# Minibinder design against a Sphingomonadales ASCH domain protein

Target sequence: MKEGLLLANNDVLISIEPRFYDSIVSGEKTVELRRRAPRIAPGSRIWLYCKSPVATISAVCELRDSETLPVSDLWRRHGKQLAITKSEFDVYLQNRREATALLLNEVQTLENPVGLAQARSMRLNFQPPQFFMRLHNGCKLTTHLEHAIS

Starting binder sequence: NPEIERLMRQINILTRILAILAQRLENSKDSKEKKRIDRQIDIVLEIIEILYIQLMAAVEEEAKQ

This is the structural model for those sequences.
């Protein structure tokens, strides 16, 4: 009775620049930093859209934990796992008091990555998310992604 | 299910509005305007989250039938 489709109710999709996508897949980057993060529980799946020129949903990982902390605490605690320079970090979070660290479990690349055109055929007016997009149970895209893992 | 379809359309429209606001924020050089756009983005995201809660409830209700 336990099906991956039931877990899809907590699924989110986020967009990642190719450089950082590569770092996540290699295991060098285990923390994703967001100014505007989804409110999701540990154990939730995070699907990764790798931005142009790749333009595919090609990996999934699991949220280990989510920490909303003052900016200085985020660098101190997670700086080595962010795969960005201190300068990039400071620019990204300038004018922010807090941000959210999404602590990621091992990424799993999809055997059957989903291109942008394919995603558009499965979800009305699909566009890669600016911040995050929730993937609800019962959507054709979500069902397809379940099968794309293997 | 027409309710699920309606909610999805509303979420899609607001998602496009987010893309516009994000572009305006990136292009802005005025700190006062940036704060206003930031607030607008937060409001739109909150509305999307409310709609998503309703969507999940509608999906669950359909599954009972």
């Amino acid at each position: 009775m336990k099906e991956g489709l039931l877990l899809a109710n907590n699924d989110v999709l986020i967009s990642i620049e190719p450089r950082f996508y590569d770092s996540i897949v290699s295991g060098e980057k285990t923390v994703e930093l967001r100014r505007r993060a989804p409110r999701i529980a540990p154990g939730s799946r995070i699907w990764l859209y790798c931005k142009s020129p790749v333009a595919t949903i090609s990996a999934v990982c699991e949220l280990r934990d989510s920490e909303t902390l003052p900016v200085s605490d985020l660098w101190r605690r997670h700086g080595k796992q962010l795969a960005i320079t201190k300068s990039e970090f400071d620019v990204y979070l300038q004018n922010r008091r807090e941000a959210t660290a999404l602590l990621l479990n091992e990424v799993q690349t999809l055997e059957n990555p989903v291109g942008l055109a394919q995603a558009r055929s499965m979800r009305l007016n699909f566009q890669p998310p600016q911040f995050f997009m929730r993937l609800h149970n019962g959507c054709k895209l979500t069902t397809h992604l379940e099968h794309a893992i293997s | 299910n027409p309710e699920i379809e309606r909610l999805m359309r509303q979420i899609n429209i607001l998602t496009r509005i987010l893309a516009i606001l994000a572009q305006r924020l990136e292009n802005s050089k005025d700190s006062k305007e940036k704060k206003r756009i930031d607030r607008q983005i937060d409001i739109v995201l909150e509305i999307i989250e409310i709609l998503y809660i309703q969507l999940m409830a509608a999906v669950e209700e359909e599954a009972k039938q």

The target is an ASCH domain-containing protein from Sphingomonadales, and the site is mainly its loop from Arg123 to Cys139, together with Arg36 from another loop. The 65-residue binder presents two helices to this surface. In the first, binder Met8 lies against target His136, Asn12 meets Leu124 and Asn125, Leu18 rests on Phe131, and Ala19 and Ala22 face Gln130. In the second, binder Asp38 and Asp42 form salt bridges with target Arg36, Ile41 and Leu45 cover Arg36 and Phe131, Glu49 and Tyr52 meet Arg134, and Leu55 touches His136.

All structures and binding outcomes here are computed predictions, and none comes from an experiment. Each variant is built on the best design so far and compared with it.

Variant 1. N12D leaves predicted binding unchanged. Asn12, in the binder's first helix, hydrogen-bonds to the backbone of target Leu124 and lies against Asn125. Aspartate is similar in size but lacks the amide hydrogen-bond donor, and it only grazes Leu124. The asparagine's contacts therefore seem to contribute little in this setting. The swap is not kept.

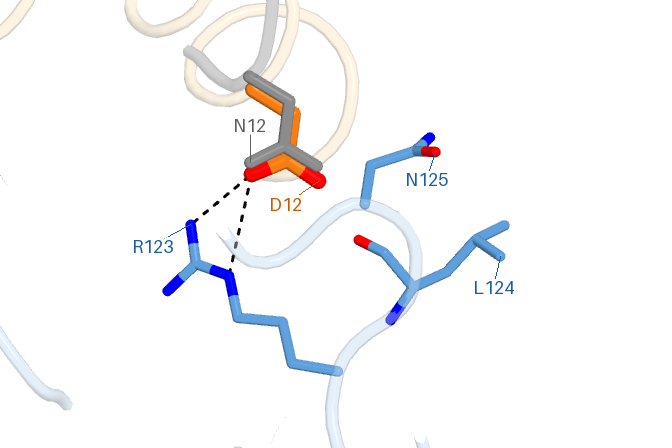
N12D beside target Arg123, Leu124 and Asn125, with the old side chain in gray, the new one in orange and target residues in blue. Here and below, any dashes link polar atoms that lie close in one sampled model; the text counts only contacts that most of the models share.

Variant 2. K34G/E49D/I53Q is expected to be a much weaker binder. All three positions are in the second helix, where only Glu49 engages the target consistently, lying against Phe132 and Arg134 and forming a salt bridge with the latter. The variant cannot be placed on the target reliably, so its contacts are unknown. A shorter acid, a helix-weakening glycine or the loss of a hydrophobic isoleucine could each contribute. The swaps are discarded.

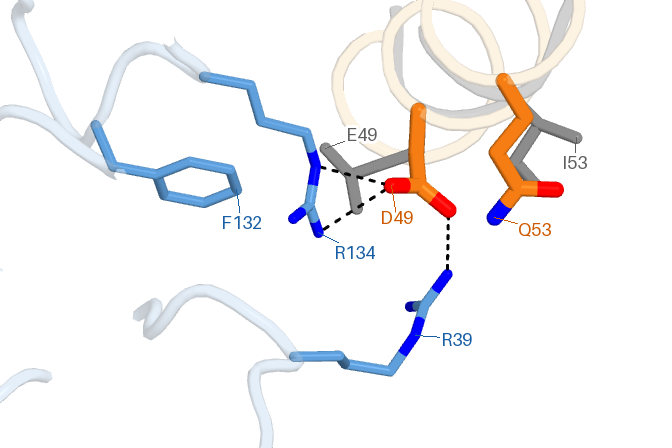
E49D and I53Q with target Arg39, Phe132 and Arg134.

Variant 3. E49D alone is predicted to weaken binding greatly. Aspartate keeps the salt bridge to target Arg134 but, being one methylene shorter, loses the packing against Phe132 and Arg134. This suggests that the position needs glutamate's length as well as its charge, and this swap could by itself account for the loss in variant 2. Glu49 stays.

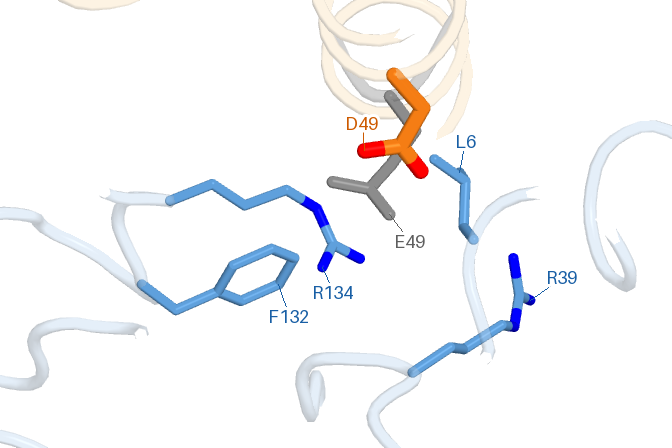
E49D with target Leu6, Arg39, Phe132 and Arg134.

Variant 4. With Y52F, predicted binding is about the same. Tyr52 in the second helix rests against target Arg134. Without the hydroxyl, the ring also touches Leu135 and His136, while binder Met8 loses its contact with His136. The gains and the loss may offset each other, and the hydroxyl appears dispensable. The swap is not carried forward.

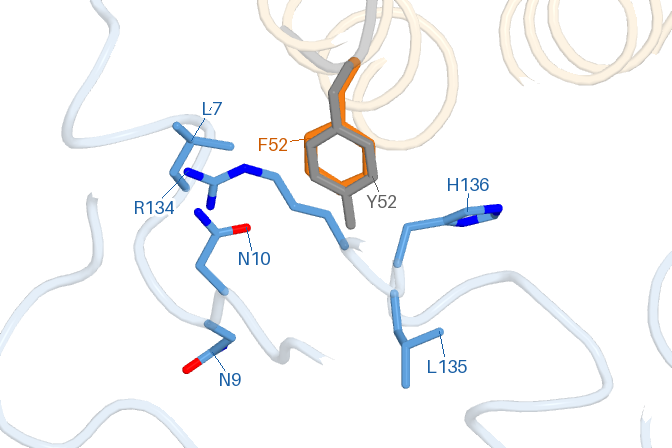
Y52F with target residues including Asn10, Arg134, Leu135 and His136.

Variant 5. I11T is expected to hurt binding badly. Ile11 in the first helix only brushes target Arg123, and threonine makes no lasting contact. Binder Tyr52 even gains a hydrogen bond to the backbone of target Asn9, so the contacts do not explain the drop. One possibility is that the larger, nonpolar isoleucine supports the binder's own fold. It is retained.

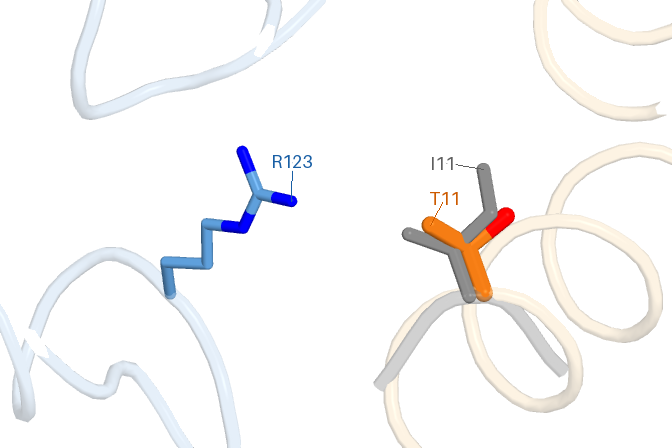
I11T near target Arg123.

Variant 6. M56E is predicted to bind more weakly. Met56, late in the second helix, makes only glancing contact with target Asn9. Glutamate lies against Cys139 and hydrogen-bonds to the backbone of Lys140, but the binder settles in a different position. Binder Met8 moves from target His136 to Leu124 and Asn125, Ala19 leaves Gln130, and Leu45 leaves Arg36. The new contacts apparently do not make up for the displacement, and Met56 stays.

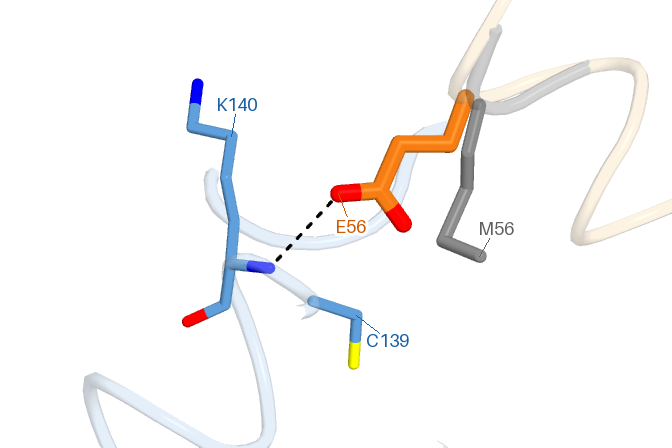
M56E with target Cys139 and Lys140, the old binder laid onto the new pose.

Variant 7. A19I makes no real difference to predicted binding. Ala19 in the first helix sits against target Gln130, whereas the bulkier isoleucine meets Gln127. Trading one glutamine contact for another seems to gain nothing, so the swap is dropped.

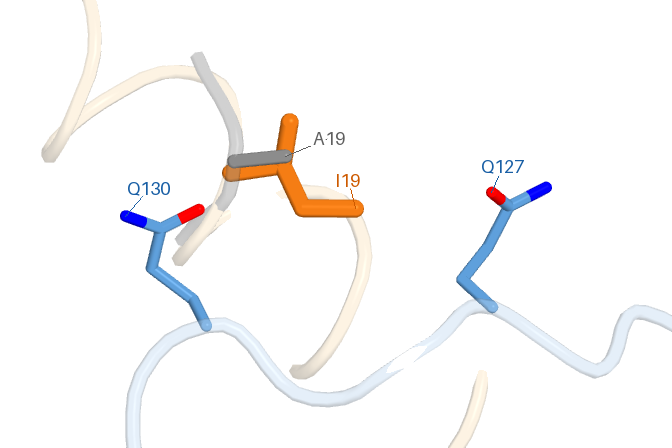
A19I with target Gln127 and Gln130.

Variant 8. Predicted binding is sharply reduced by D42E. Asp42 in the second helix forms a salt bridge with target Arg36. Glutamate carries the same charge but hardly touches that arginine, and binder Glu49 also loses its contact with Phe132. The extra methylene probably puts the carboxylate in the wrong place for the pairing. Asp42 stays.

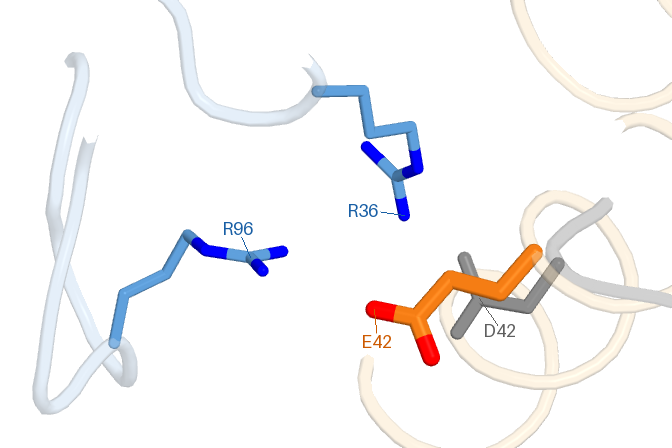
D42E with target Arg36 and Arg96.

Variant 9. N12D/R16K/Q23K, all in the first helix, is expected neither to help nor to hurt. Asp12 forms a salt bridge with target Arg123 in place of the asparagine's contacts with Leu124 and Asn125. Position 16 exchanges a faint contact with Gln127 for one with Asn125, and position 23 stays clear of the target before and after. Binder Met8 loses His136. The new salt bridge brings no net gain in this combination, and none of the swaps is kept.

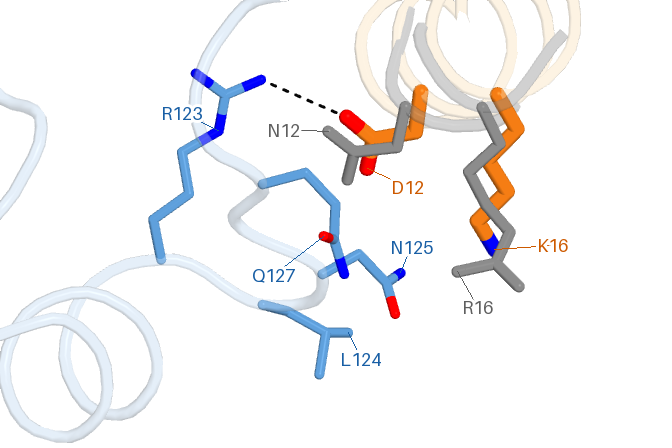
N12D and R16K with target Arg123, Leu124, Asn125 and Gln127.

Variant 10. A19Q is predicted to bind about as tightly as the best design so far. Where alanine sits against target Gln130, glutamine only skims Gln127 and Gln130. Together with A19I, this suggests that the position accepts larger side chains, polar or nonpolar, without profiting from them. Ala19 remains.

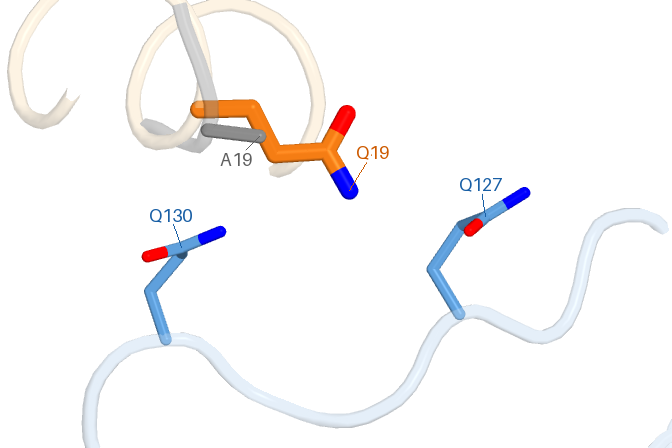
A19Q with target Gln127 and Gln130.

Variant 11. L55P is expected to make a far weaker binder. Leu55 lies against target His136, and proline loses that contact. Proline also lacks the backbone NH needed for helical hydrogen bonding, so it probably distorts the second helix. A new salt bridge between binder Glu46 and target Arg39 does not compensate, and the swap is rejected.

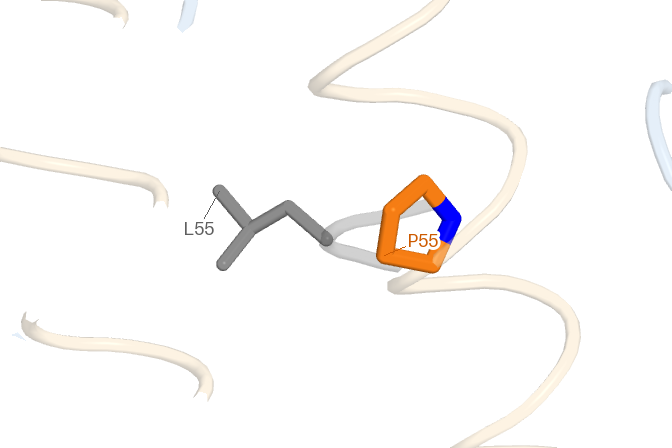
L55P, with the old binder laid onto the new pose and no target residue close enough to be drawn.

Variant 12. Predicted binding is essentially unchanged by D38E. Asp38 in the second helix has a salt bridge and a backbone hydrogen bond with target Arg36. Glutamate keeps the hydrogen bond and pairs with Arg96 instead. A second arginine within reach may be why lengthening is tolerated here but not at position 42. The swap is not adopted.

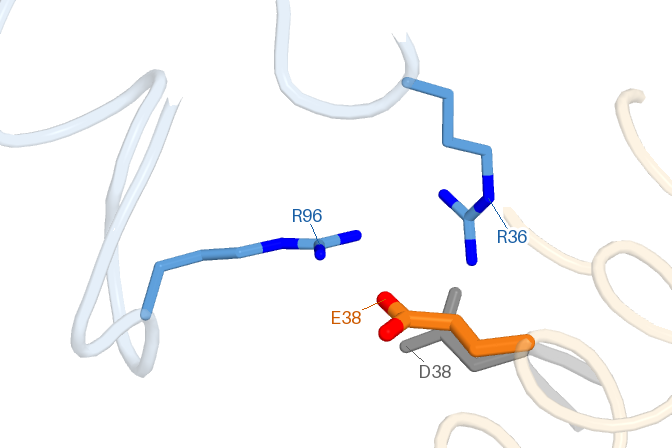
D38E with target Arg36 and Arg96.

Variant 13. E60L is predicted to weaken binding. Neither residue makes a persistent target contact from this position near the end of the second helix. Binder Ala19 loses its contact with Gln130, but the A19I and A19Q variants give that up at no clear cost, so the contacts leave the result unexplained. Glu60 stays.

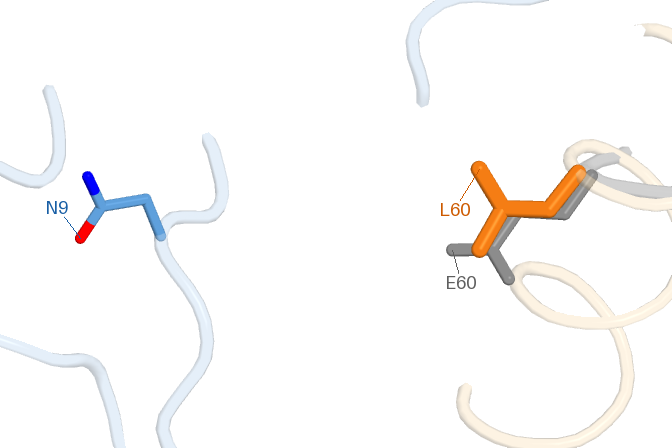
E60L near target Asn9.

Variant 14. T15F is expected to hurt binding. Thr15 in the first helix does not hold a contact with the target, while phenylalanine reaches Met133. Aromatic rings often pair well with methionine, but this one may be too bulky or too nonpolar for its surroundings. The swap is discarded.

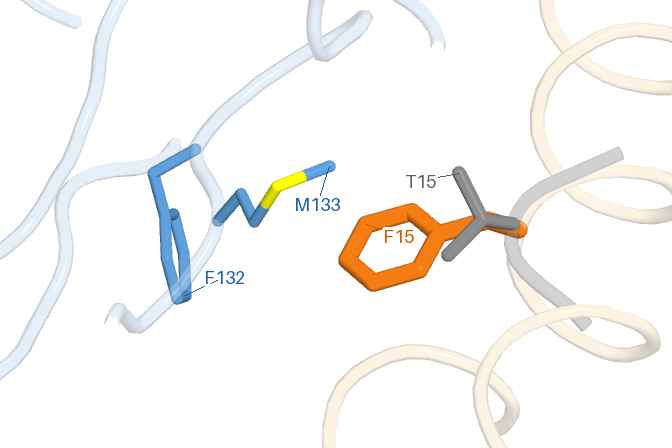
T15F with target Phe132 and Met133.

Variant 15. T15H is predicted to strengthen binding. Histidine also reaches target Met133, which threonine does not, and binder Asn12 gains a hydrogen bond to Arg123. Since phenylalanine touches Met133 too, that contact alone cannot explain the gain. The smaller, polar ring probably suits this partly polar loop better and may help Asn12 approach the arginine. This becomes the best design so far.

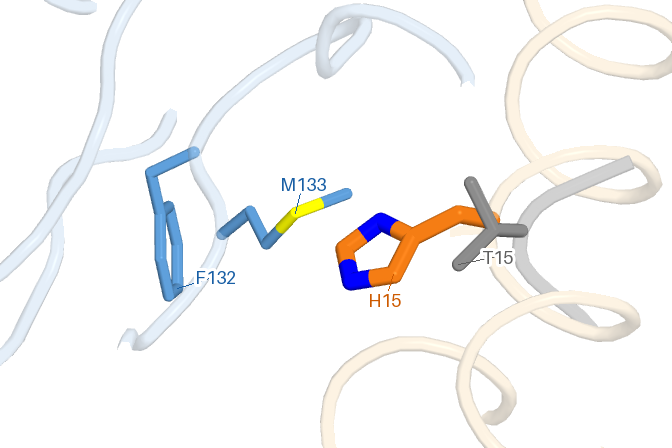
T15H with target Phe132 and Met133.

Variant 16. N12D, now alongside His15, is predicted to bind more tightly. Asn12 hydrogen-bonds to target Arg123 and the Leu124 backbone. Aspartate forms a salt bridge with Arg123 and nestles against it and Asn125, while binder Met8 gains contact with Cys139. The same swap gives no benefit with Thr15, even in variant 9 where the salt bridge forms, so His15 may set up a geometry in which the charge pays off. Asp12 is carried forward.

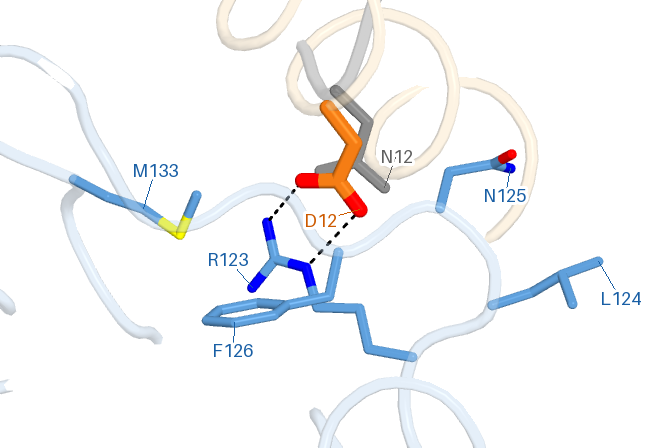
N12D with target residues including Arg123, Leu124, Asn125 and Met133.

Variant 17. With M8E/A19N/Y52F, predicted binding is improved. Met8 lies against target Arg123 and Cys139, whereas Glu8 gives up Cys139 and adds a salt bridge to Arg123. Asn19, like alanine in this background, touches the loop around Gln127 and Gln130 only lightly. Phe52 extends the tyrosine's contact with Arg134 to Asn10, Leu135 and His136. Elsewhere, binder Arg16 gains Gln127 as His15 loses it, Leu55 moves from His136 to Cys139, Val59 reaches His136, and Leu45 leaves Arg36. The added salt bridge and wider ring contact are plausible contributors, but no swap can be credited individually, and Y52F alone is neutral on the starting design. All three are kept.

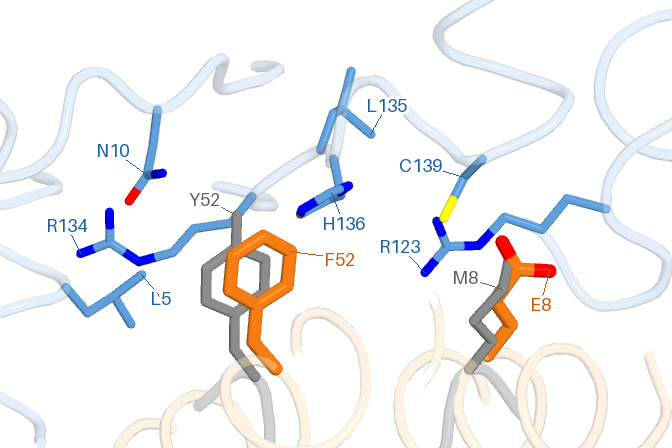
M8E and Y52F with target residues including Asn10, Arg123, Arg134, Leu135, His136 and Cys139.

The best design overall is variant 17, which carries M8E/N12D/T15H/A19N/Y52F. It is expected to be a much stronger binder than the starting design, and its interface is modelled with confidence.

Final binder sequence: NPEIERLERQIDILHRILNILAQRLENSKDSKEKKRIDRQIDIVLEIIEILFIQLMAAVEEEAKQ

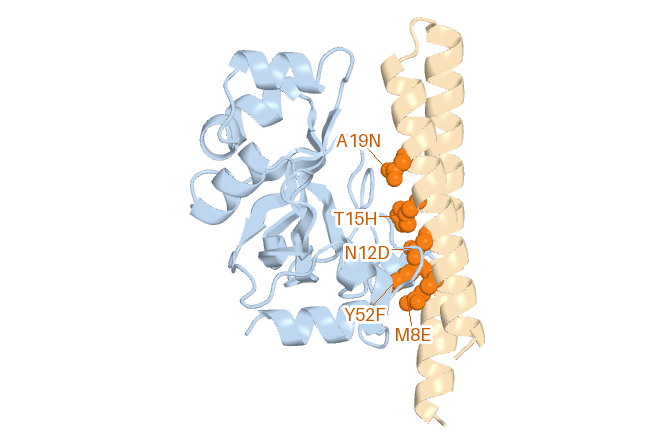
The final complex, with the target in pale blue, the binder in pale orange and the side chains that differ from the start as orange spheres.

Against this target, the predictions favor acidic side chains of the right length opposite its arginines. Binder Asp42 pairs with target Arg36 and Glu49 with Arg134, while position 38 accepts either acid. Glu8 and Asp12 meet Arg123, with the benefit of Asp12 seen only alongside histidine at position 15, next to Met133. Nonpolar contacts complete the interface: binder Leu18, Ile41 and Leu45 around target Phe131, an aromatic ring at position 52 against Arg134, and Leu55, Met56 and Val59 along the stretch from His136 to Cys139. Position 19 is permissive.

The predictions argue against lengthening Asp42, shortening Glu49, and placing phenylalanine at position 15, proline at 55 or glutamate at 56. They also favor keeping Ile11 and Glu60, although these make little or no contact with the target.